The binder covered a surface formed mainly by two helical stretches of its target, where exposed aromatic side chains lay among acidic ones. The target was the CRISPR-associated endoribonuclease Cas2 from Actinomycetota, possibly represented by a single domain, and the binder was a 118-residue nanobody. All structures and effects on binding described here were computed predictions, not measurements.

Target sequence: MARRRYLLAYDIRDERRLRAVANCVEGYGHRMQYSVFICDLSPAELVFLRTDIDQLICHSEDSIMLIDLGSSDNPSGIVFLGRHQRLPDRGATII

Starting nanobody sequence: EVQLVESGGGLVQPGGSLRLSCTASGMISDIVIMGWYRQAPGNQRELAATISKYGSTLYADSVKGRFTISRDKNTVYLQMNSLKPEDTAVYYCHLWGKTSSGSREDYWGQGTQVTVSS

Residues were numbered sequentially along each chain, not by an antibody scheme. At the start, the binder's CDR1 lay against target Gly27, Tyr28, Glu45 and Phe48, CDR2 gathered around Phe48 and Asp52, and CDR3 reached Arg3, Glu45 and the stretch from Glu26 to Gly29. Every swap was made in the binder, and each design was compared with its parent, the best design up to that point.

## Design 1

On the matter of Tyr54→Ser, predicted binding improved. This CDR2 tyrosine had packed against target Cys24 and Asp52 and hydrogen-bonded to the Cys24 backbone, whereas serine hydrogen-bonded to Asp52. Binder Ser52 lost its bond to that aspartate, and Ser56 let go of target Thr51 and Gln55, but binder Tyr37, His94 and Trp108 all gained contact with target Met1. Removing the bulky ring may have let the nanobody seat itself differently. This design became the parent.

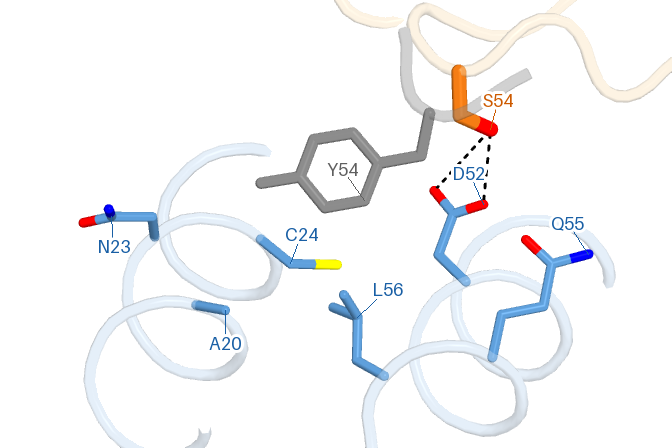
Tyr54→Ser near target Cys24, Asp52 and Gln55, with the old side chain in gray, the new one in orange and target residues in blue. Each close-up shows one of several predicted models, with close polar atoms joined by dashes; the text counts only contacts that most of the models share.

## Design 2

With Ser56→Asn + Lys98→Phe, binding was expected to increase relative to the parent. In CDR2, Asn56 kept the serine's contact with target Phe48 and added a hydrogen bond to Asp52. In CDR3, a lysine that had only grazed target Glu26 gave way to a ring resting on Gly27, where the lack of a side chain leaves backbone exposed. Either swap could have helped, and both were carried forward.

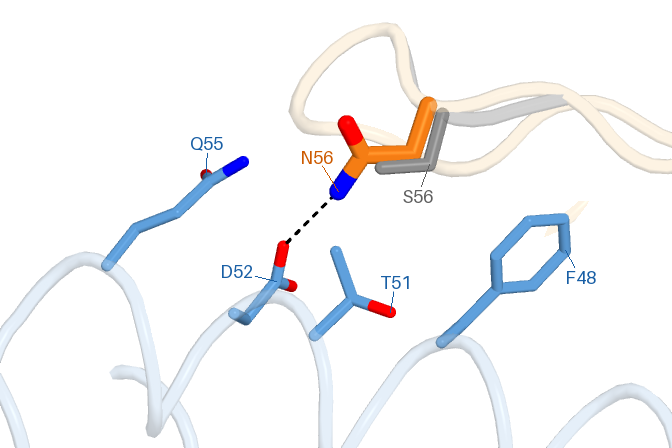
Ser56→Asn with target Phe48, Thr51, Asp52 and Gln55.

## Design 3

Ser52→Asp + Ser54→Arg rendered the binder less potent in the prediction. Arg54 replaced the serine's hydrogen bond to target Asp52 with a salt bridge. The binder's new Asp52 still touched target Phe48, but it brought a negative charge close to the target's own Asp52. That repulsion, or the bulk of arginine, may have outweighed the salt bridge, and neither swap was kept.

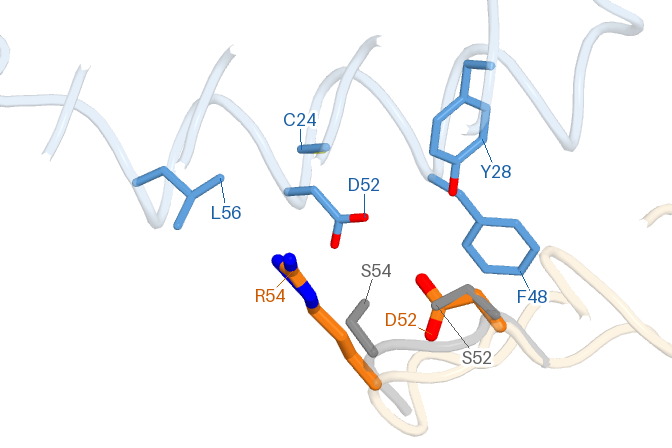
Ser52→Asp + Ser54→Arg with target Tyr28, Phe48 and Asp52.

## Design 4

The computed verdict on Leu58→Val was essentially unchanged binding. Like leucine, valine at this CDR2 position packed against target Ala44, Val47 and Phe48, while binder Trp96 picked up a contact with Leu41. The nonpolar patch apparently accepted a shorter aliphatic side chain without rewarding it, and Leu58 stayed.

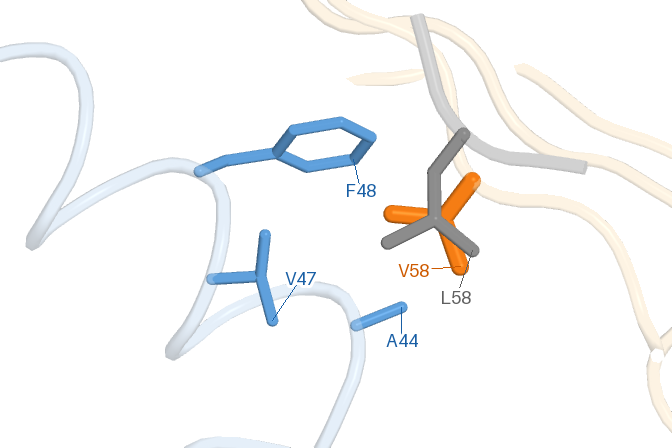
Leu58→Val with target Ala44, Val47 and Phe48.

## Design 5

The Ser54→Asn form of the binder was predicted to grip the target less tightly. Both residues hydrogen-bonded to target Asp52, so the contacts did not explain the loss. Together with the earlier tyrosine and arginine variants, the result was consistent with a preference for a small side chain here. Ser54 was retained.

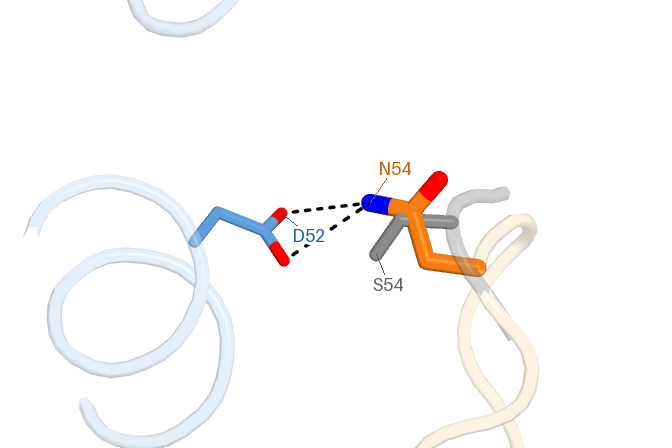
Ser54→Asn beside target Asp52.

## Design 6

Within the binder, His94→Met + Phe98→Gln greatly decreased predicted affinity. At the base of CDR3, Met94 failed to maintain the histidine's contact with target Met1, and Gln98 merely brushed Glu26 instead of lying on Gly27. Binder Leu58 also lost target Val47, although Trp96 gained Leu41. Two rings had been exchanged for flexible chains at once, so the cost could not be divided between them. The parent stood.

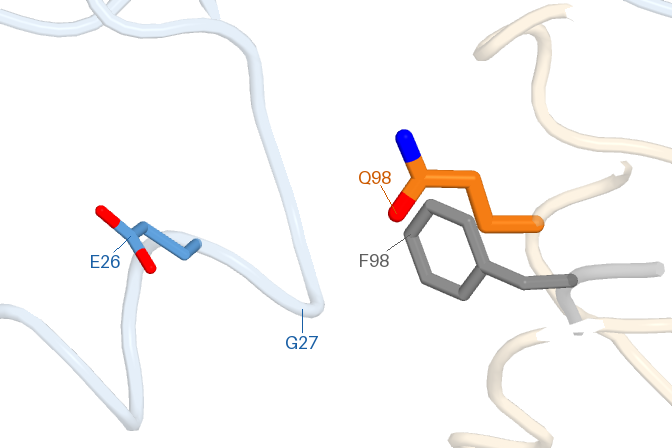
Phe98→Gln with target Glu26 and Gly27.

## Design 7

As for Leu58→Ile, modelled binding was about the same. Isoleucine covered the same three target residues, Ala44, Val47 and Phe48. As with valine, aliphatic character seemed to matter more than exact branching, and the parent kept its leucine.

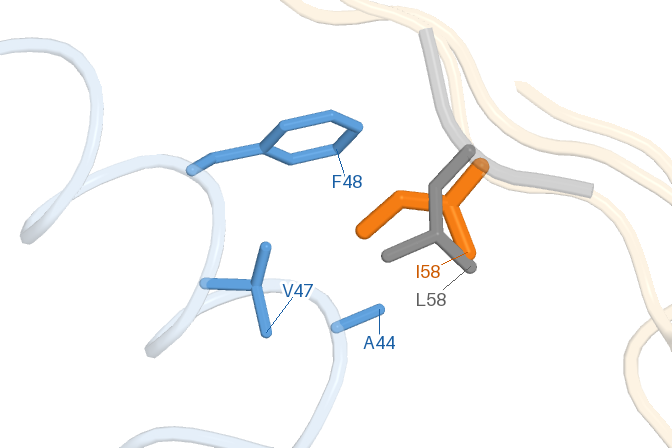
Leu58→Ile with target Ala44, Val47 and Phe48.

## Design 8

Once Val32→Asn + Leu58→Ile was introduced, binding was expected to fall below the parent's. In CDR1, valine had packed on target Gly27 and Tyr28. Asparagine stayed on Gly27 and hydrogen-bonded to its backbone but lost Tyr28, and binder Phe98 slipped off Gly27. Ile58 preserved the leucine's contacts and had been neutral alone, which pointed to Asn32: its hydrogen bond apparently did not repay the lost packing. The pair was dropped.

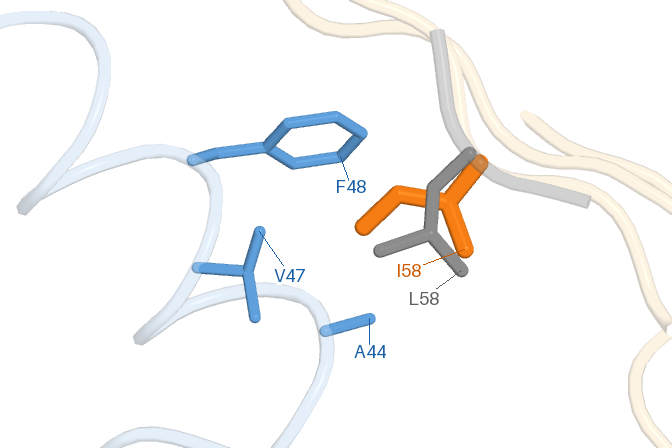
Leu58→Ile, one of the two swaps, against target Ala44, Val47 and Phe48.

## Design 9

Phe98→Tyr + Arg104→Ile left the binder far less potent by prediction. The model could not place it reliably, so no new contacts could be assigned. In the parent, Phe98 lay on target Gly27, while CDR3 Arg104 hydrogen-bonded to the backbone of Glu26 and Gly27 and packed along Gly27, Tyr28 and Gly29. Isoleucine's side chain cannot make such bonds, a plausible cause, although the added hydroxyl at 98 was not tested separately. Neither swap was adopted.

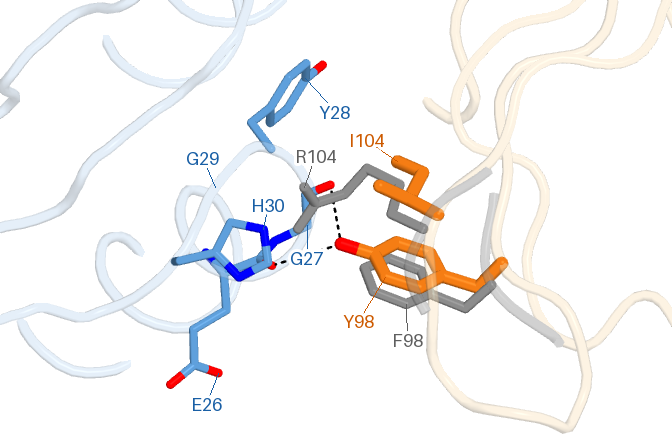
Phe98→Tyr + Arg104→Ile with the target stretch from Glu26 to His30.

## Design 10

The verdict on Ser52→Thr + Phe98→Leu was sharply reduced predicted binding. Thr52 touched target Phe48 as serine had, but Leu98 found no lasting contact in place of the ring's hold on Gly27. Binder Leu58 also lost target Val47, and His94 lost Met1. Leucine may have been a poor substitute for a flat ring, though crowding by threonine's extra methyl group could not be excluded. The parent was unchanged.

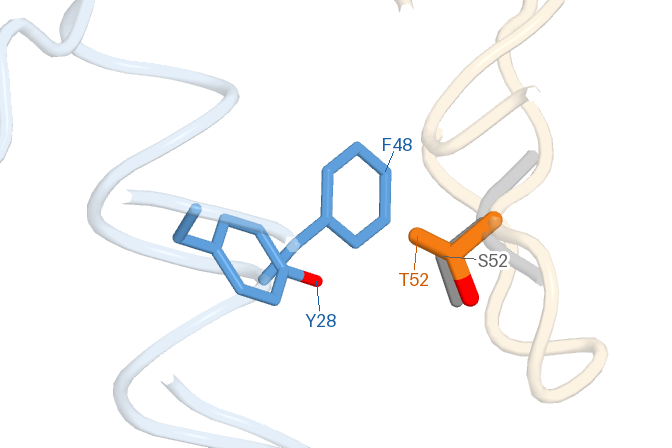
Ser52→Thr with target Tyr28 and Phe48.

## Design 11

The Asp30→Arg + Thr50→Pro form was predicted to hold the target more tightly. In CDR1, Asp30 had made no persistent contact, whereas the longer arginine hydrogen-bonded to the backbone of target Asn23. In CDR2, Pro50 packed against target Phe48, as threonine had. The added bond, a charge better suited to an acidic surface, or proline's rigid nonpolar ring could each have contributed. Both swaps entered the new parent.

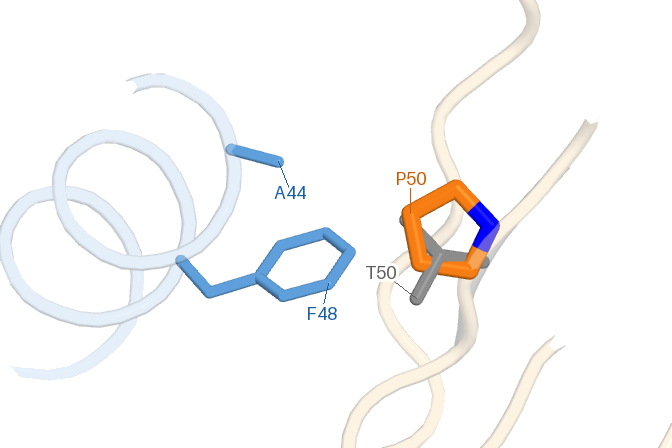
Thr50→Pro with target Ala44 and Phe48.

## Design 12

The Arg30→Lys + Phe98→Met change lowered the binder's computed affinity. Lys30 preserved the bond to the target Asn23 backbone and added contact with Gly27, but Met98 only skimmed Glu26 and Gly27. Binder Arg104 lost its hydrogen bond to Gly27, while Trp96 gained target Leu41. Loss of the ring at 98 seemed the likelier cause, although it was not isolated. Arg30 and Phe98 remained.

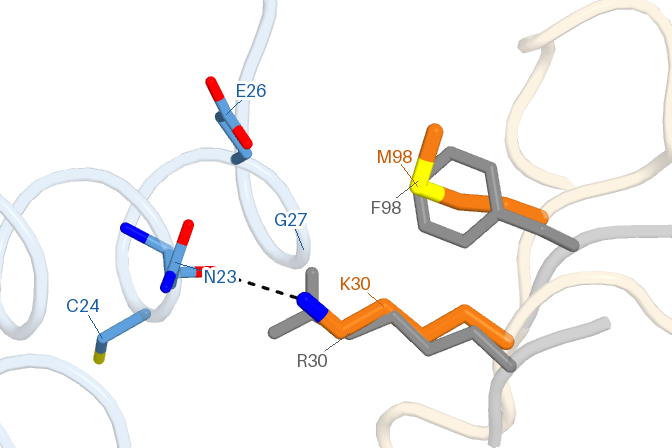
Arg30→Lys + Phe98→Met with target Asn23, Glu26 and Gly27.

## Design 13

In the case of Ile33→Glu + Asp106→Asn, predicted binding suffered severely. No dependable bound arrangement emerged. Ile33 in CDR1 had packed against target Glu45 and Phe48, so glutamate there would probably have faced a like charge. Asp106 in CDR3 had touched target Met1 and formed a salt bridge with Arg3, despite lying near Glu45 itself, and neutral asparagine could not reproduce that ion pair. Either swap could have been costly, and both were discarded.

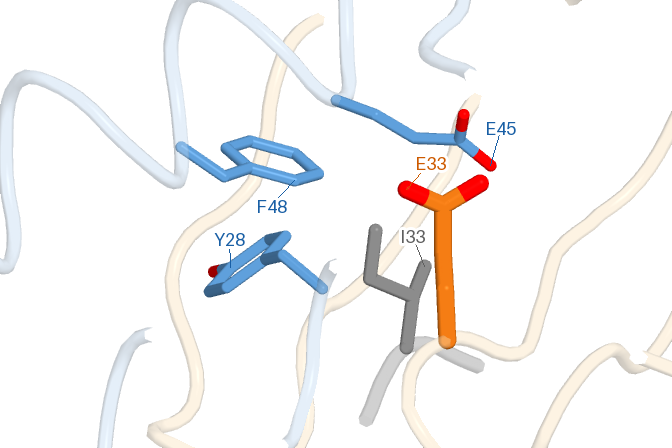
Ile33→Glu with target Tyr28, Glu45 and Phe48.

## Design 14

For the Val32→Ser + Leu58→Arg variant, binding was expected to drop far below the parent's. Its position on the target could not be modelled with confidence. Val32 had covered target Gly27 and Tyr28, and Leu58 had covered Ala44, Val47 and Phe48. A small polar residue and a long charged one presumably suited these largely nonpolar sites poorly, though their separate effects were unknown. The parent was retained.

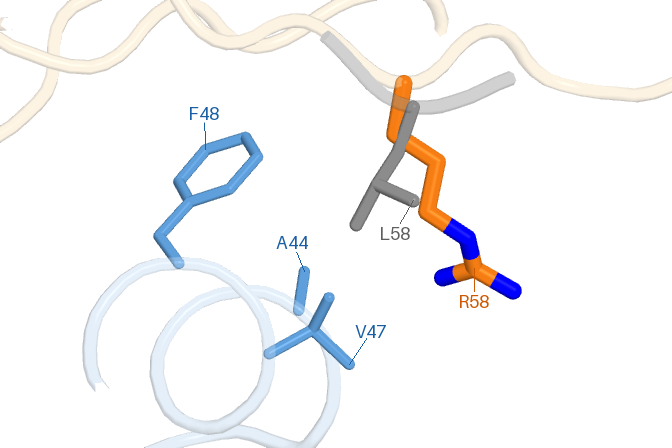
Leu58→Arg with target Ala44, Val47 and Phe48.

## Design 15

Val32→Phe + Asn56→Gln made the binder much less potent in the model. Phe32 still packed on target Gly27 and Tyr28. Gln56 kept Phe48 and reached Thr51, but lost the hydrogen bond to Asp52. These modest contact changes did not readily explain so large a decline, although both larger side chains may have strained the fit. Neither was carried forward.

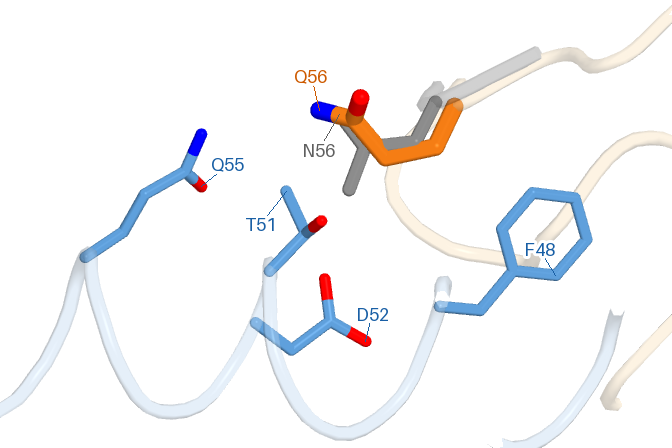
Asn56→Gln with target Phe48, Thr51, Asp52 and Gln55.

## Design 16

The prediction for Asn56→Ser was binding about level with the parent's. Restoring the original serine preserved contact with target Phe48 and removed the hydrogen bond to Asp52. That bond therefore seemed dispensable in this background, suggesting that Phe98 had supplied most of the gain in design 2 and that the lost bond alone did not explain design 15. Asn56 stayed in the parent.

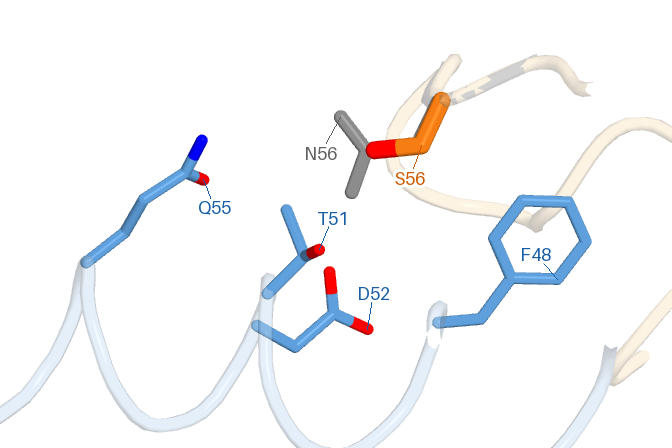
Asn56→Ser with target Phe48, Thr51, Asp52 and Gln55.

## Design 17

The Ser54→Ile + Thr57→Asn form was expected to grip the target far more weakly. The model again found no trustworthy placement. Isoleucine was bulkier than Ser54 and lacked the hydroxyl that bonded to target Asp52. Thr57 had made only marginal contact with target Phe48, which made position 54 the stronger suspect, but Asn57 might also have disturbed CDR2. Both swaps were set aside.

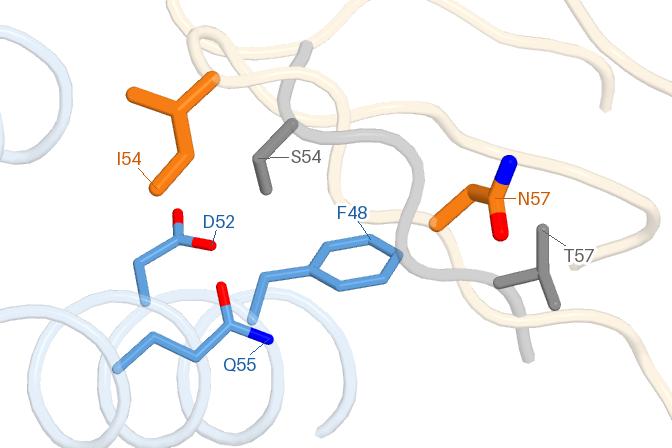
Ser54→Ile + Thr57→Asn with target Phe48, Asp52 and Gln55.

## Design 18

Within the binder, Leu58→His + Arg104→Lys cut predicted affinity steeply. The nanobody shifted on the target. His58 kept only Val47 of the leucine's three partners, and Lys104 left the Glu26 to Gly29 stretch and scarcely reached target Thr93. Binder Arg30 and Val32 lost their contacts, while Ile33, Tyr37 and Arg45 gained target Ala44, Pro43 and Met1, respectively. Positive charge alone may not have replaced arginine's multiple hydrogen bonds, though the more polar His58 could also have driven the shift. The pair was not kept.

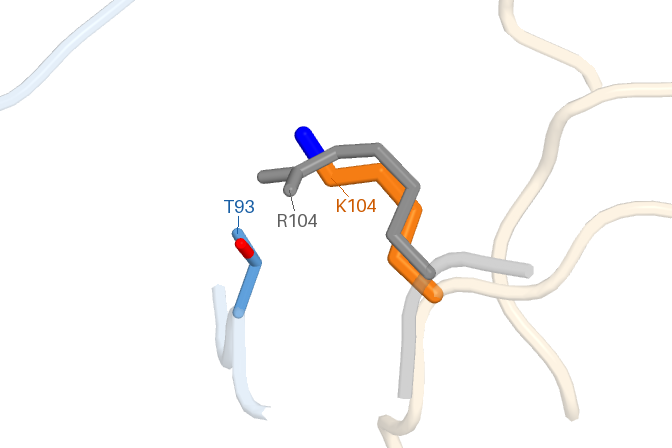
Arg104→Lys with target Thr93, the old binder superimposed on the new pose.

## The final design and what the target favored

Design 11 was the best overall, with a confidently modelled interface and far better predicted binding than the starting nanobody. It carried Asp30→Arg + Thr50→Pro + Tyr54→Ser + Ser56→Asn + Lys98→Phe.

Final sequence: EVQLVESGGGLVQPGGSLRLSCTASGMISRIVIMGWYRQAPGNQRELAAPISKSGNTLYADSVKGRFTISRDKNTVYLQMNSLKPEDTAVYYCHLWGFTSSGSREDYWGQGTQVTVSS

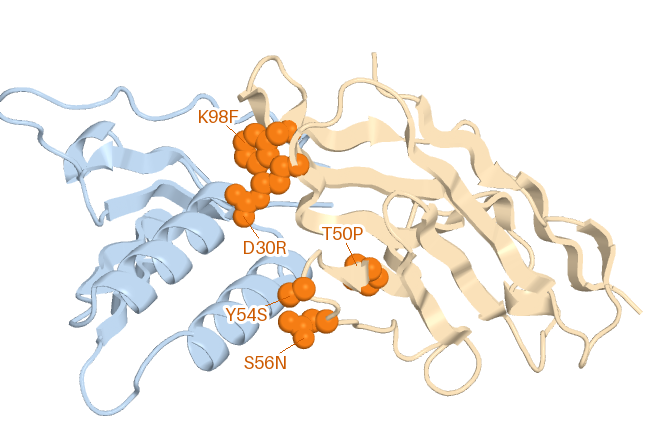
The final complex, with the target in pale blue, the binder in pale orange and side chains that differ from the start as orange spheres.

Around target Phe48, the predictions favored mostly nonpolar packing from binder Ile33, Pro50 and an aliphatic residue at 58, where leucine, valine and isoleucine were comparable. Small polar residues suited the rest of that site: serine at 52, asparagine or serine at 56, and especially serine at 54, facing target Asp52.

Along target Asn23 to Gly29, they favored binder Val32, the flat ring of Phe98, and arginines at 30 and 104 that bonded to the backbone. Every design lacking Phe98 after its introduction fared worse, though each also carried a second swap. Binder Trp96, never varied, packed against target Arg3, Tyr28 and Glu45. Asp106 paired with target Arg3, and Tyr37, His94 and Trp108 surrounded target Met1.

With the caution that most evidence came from paired swaps, the predictions argued against larger residues at binder position 54, polar or bulky ones at 32, polar or charged ones at 58, new acidic groups near target Glu45 or Asp52, and replacing Phe98 or Arg104. They did not reliably reward an extra hydrogen bond or salt bridge, particularly when it came with added bulk or lost packing.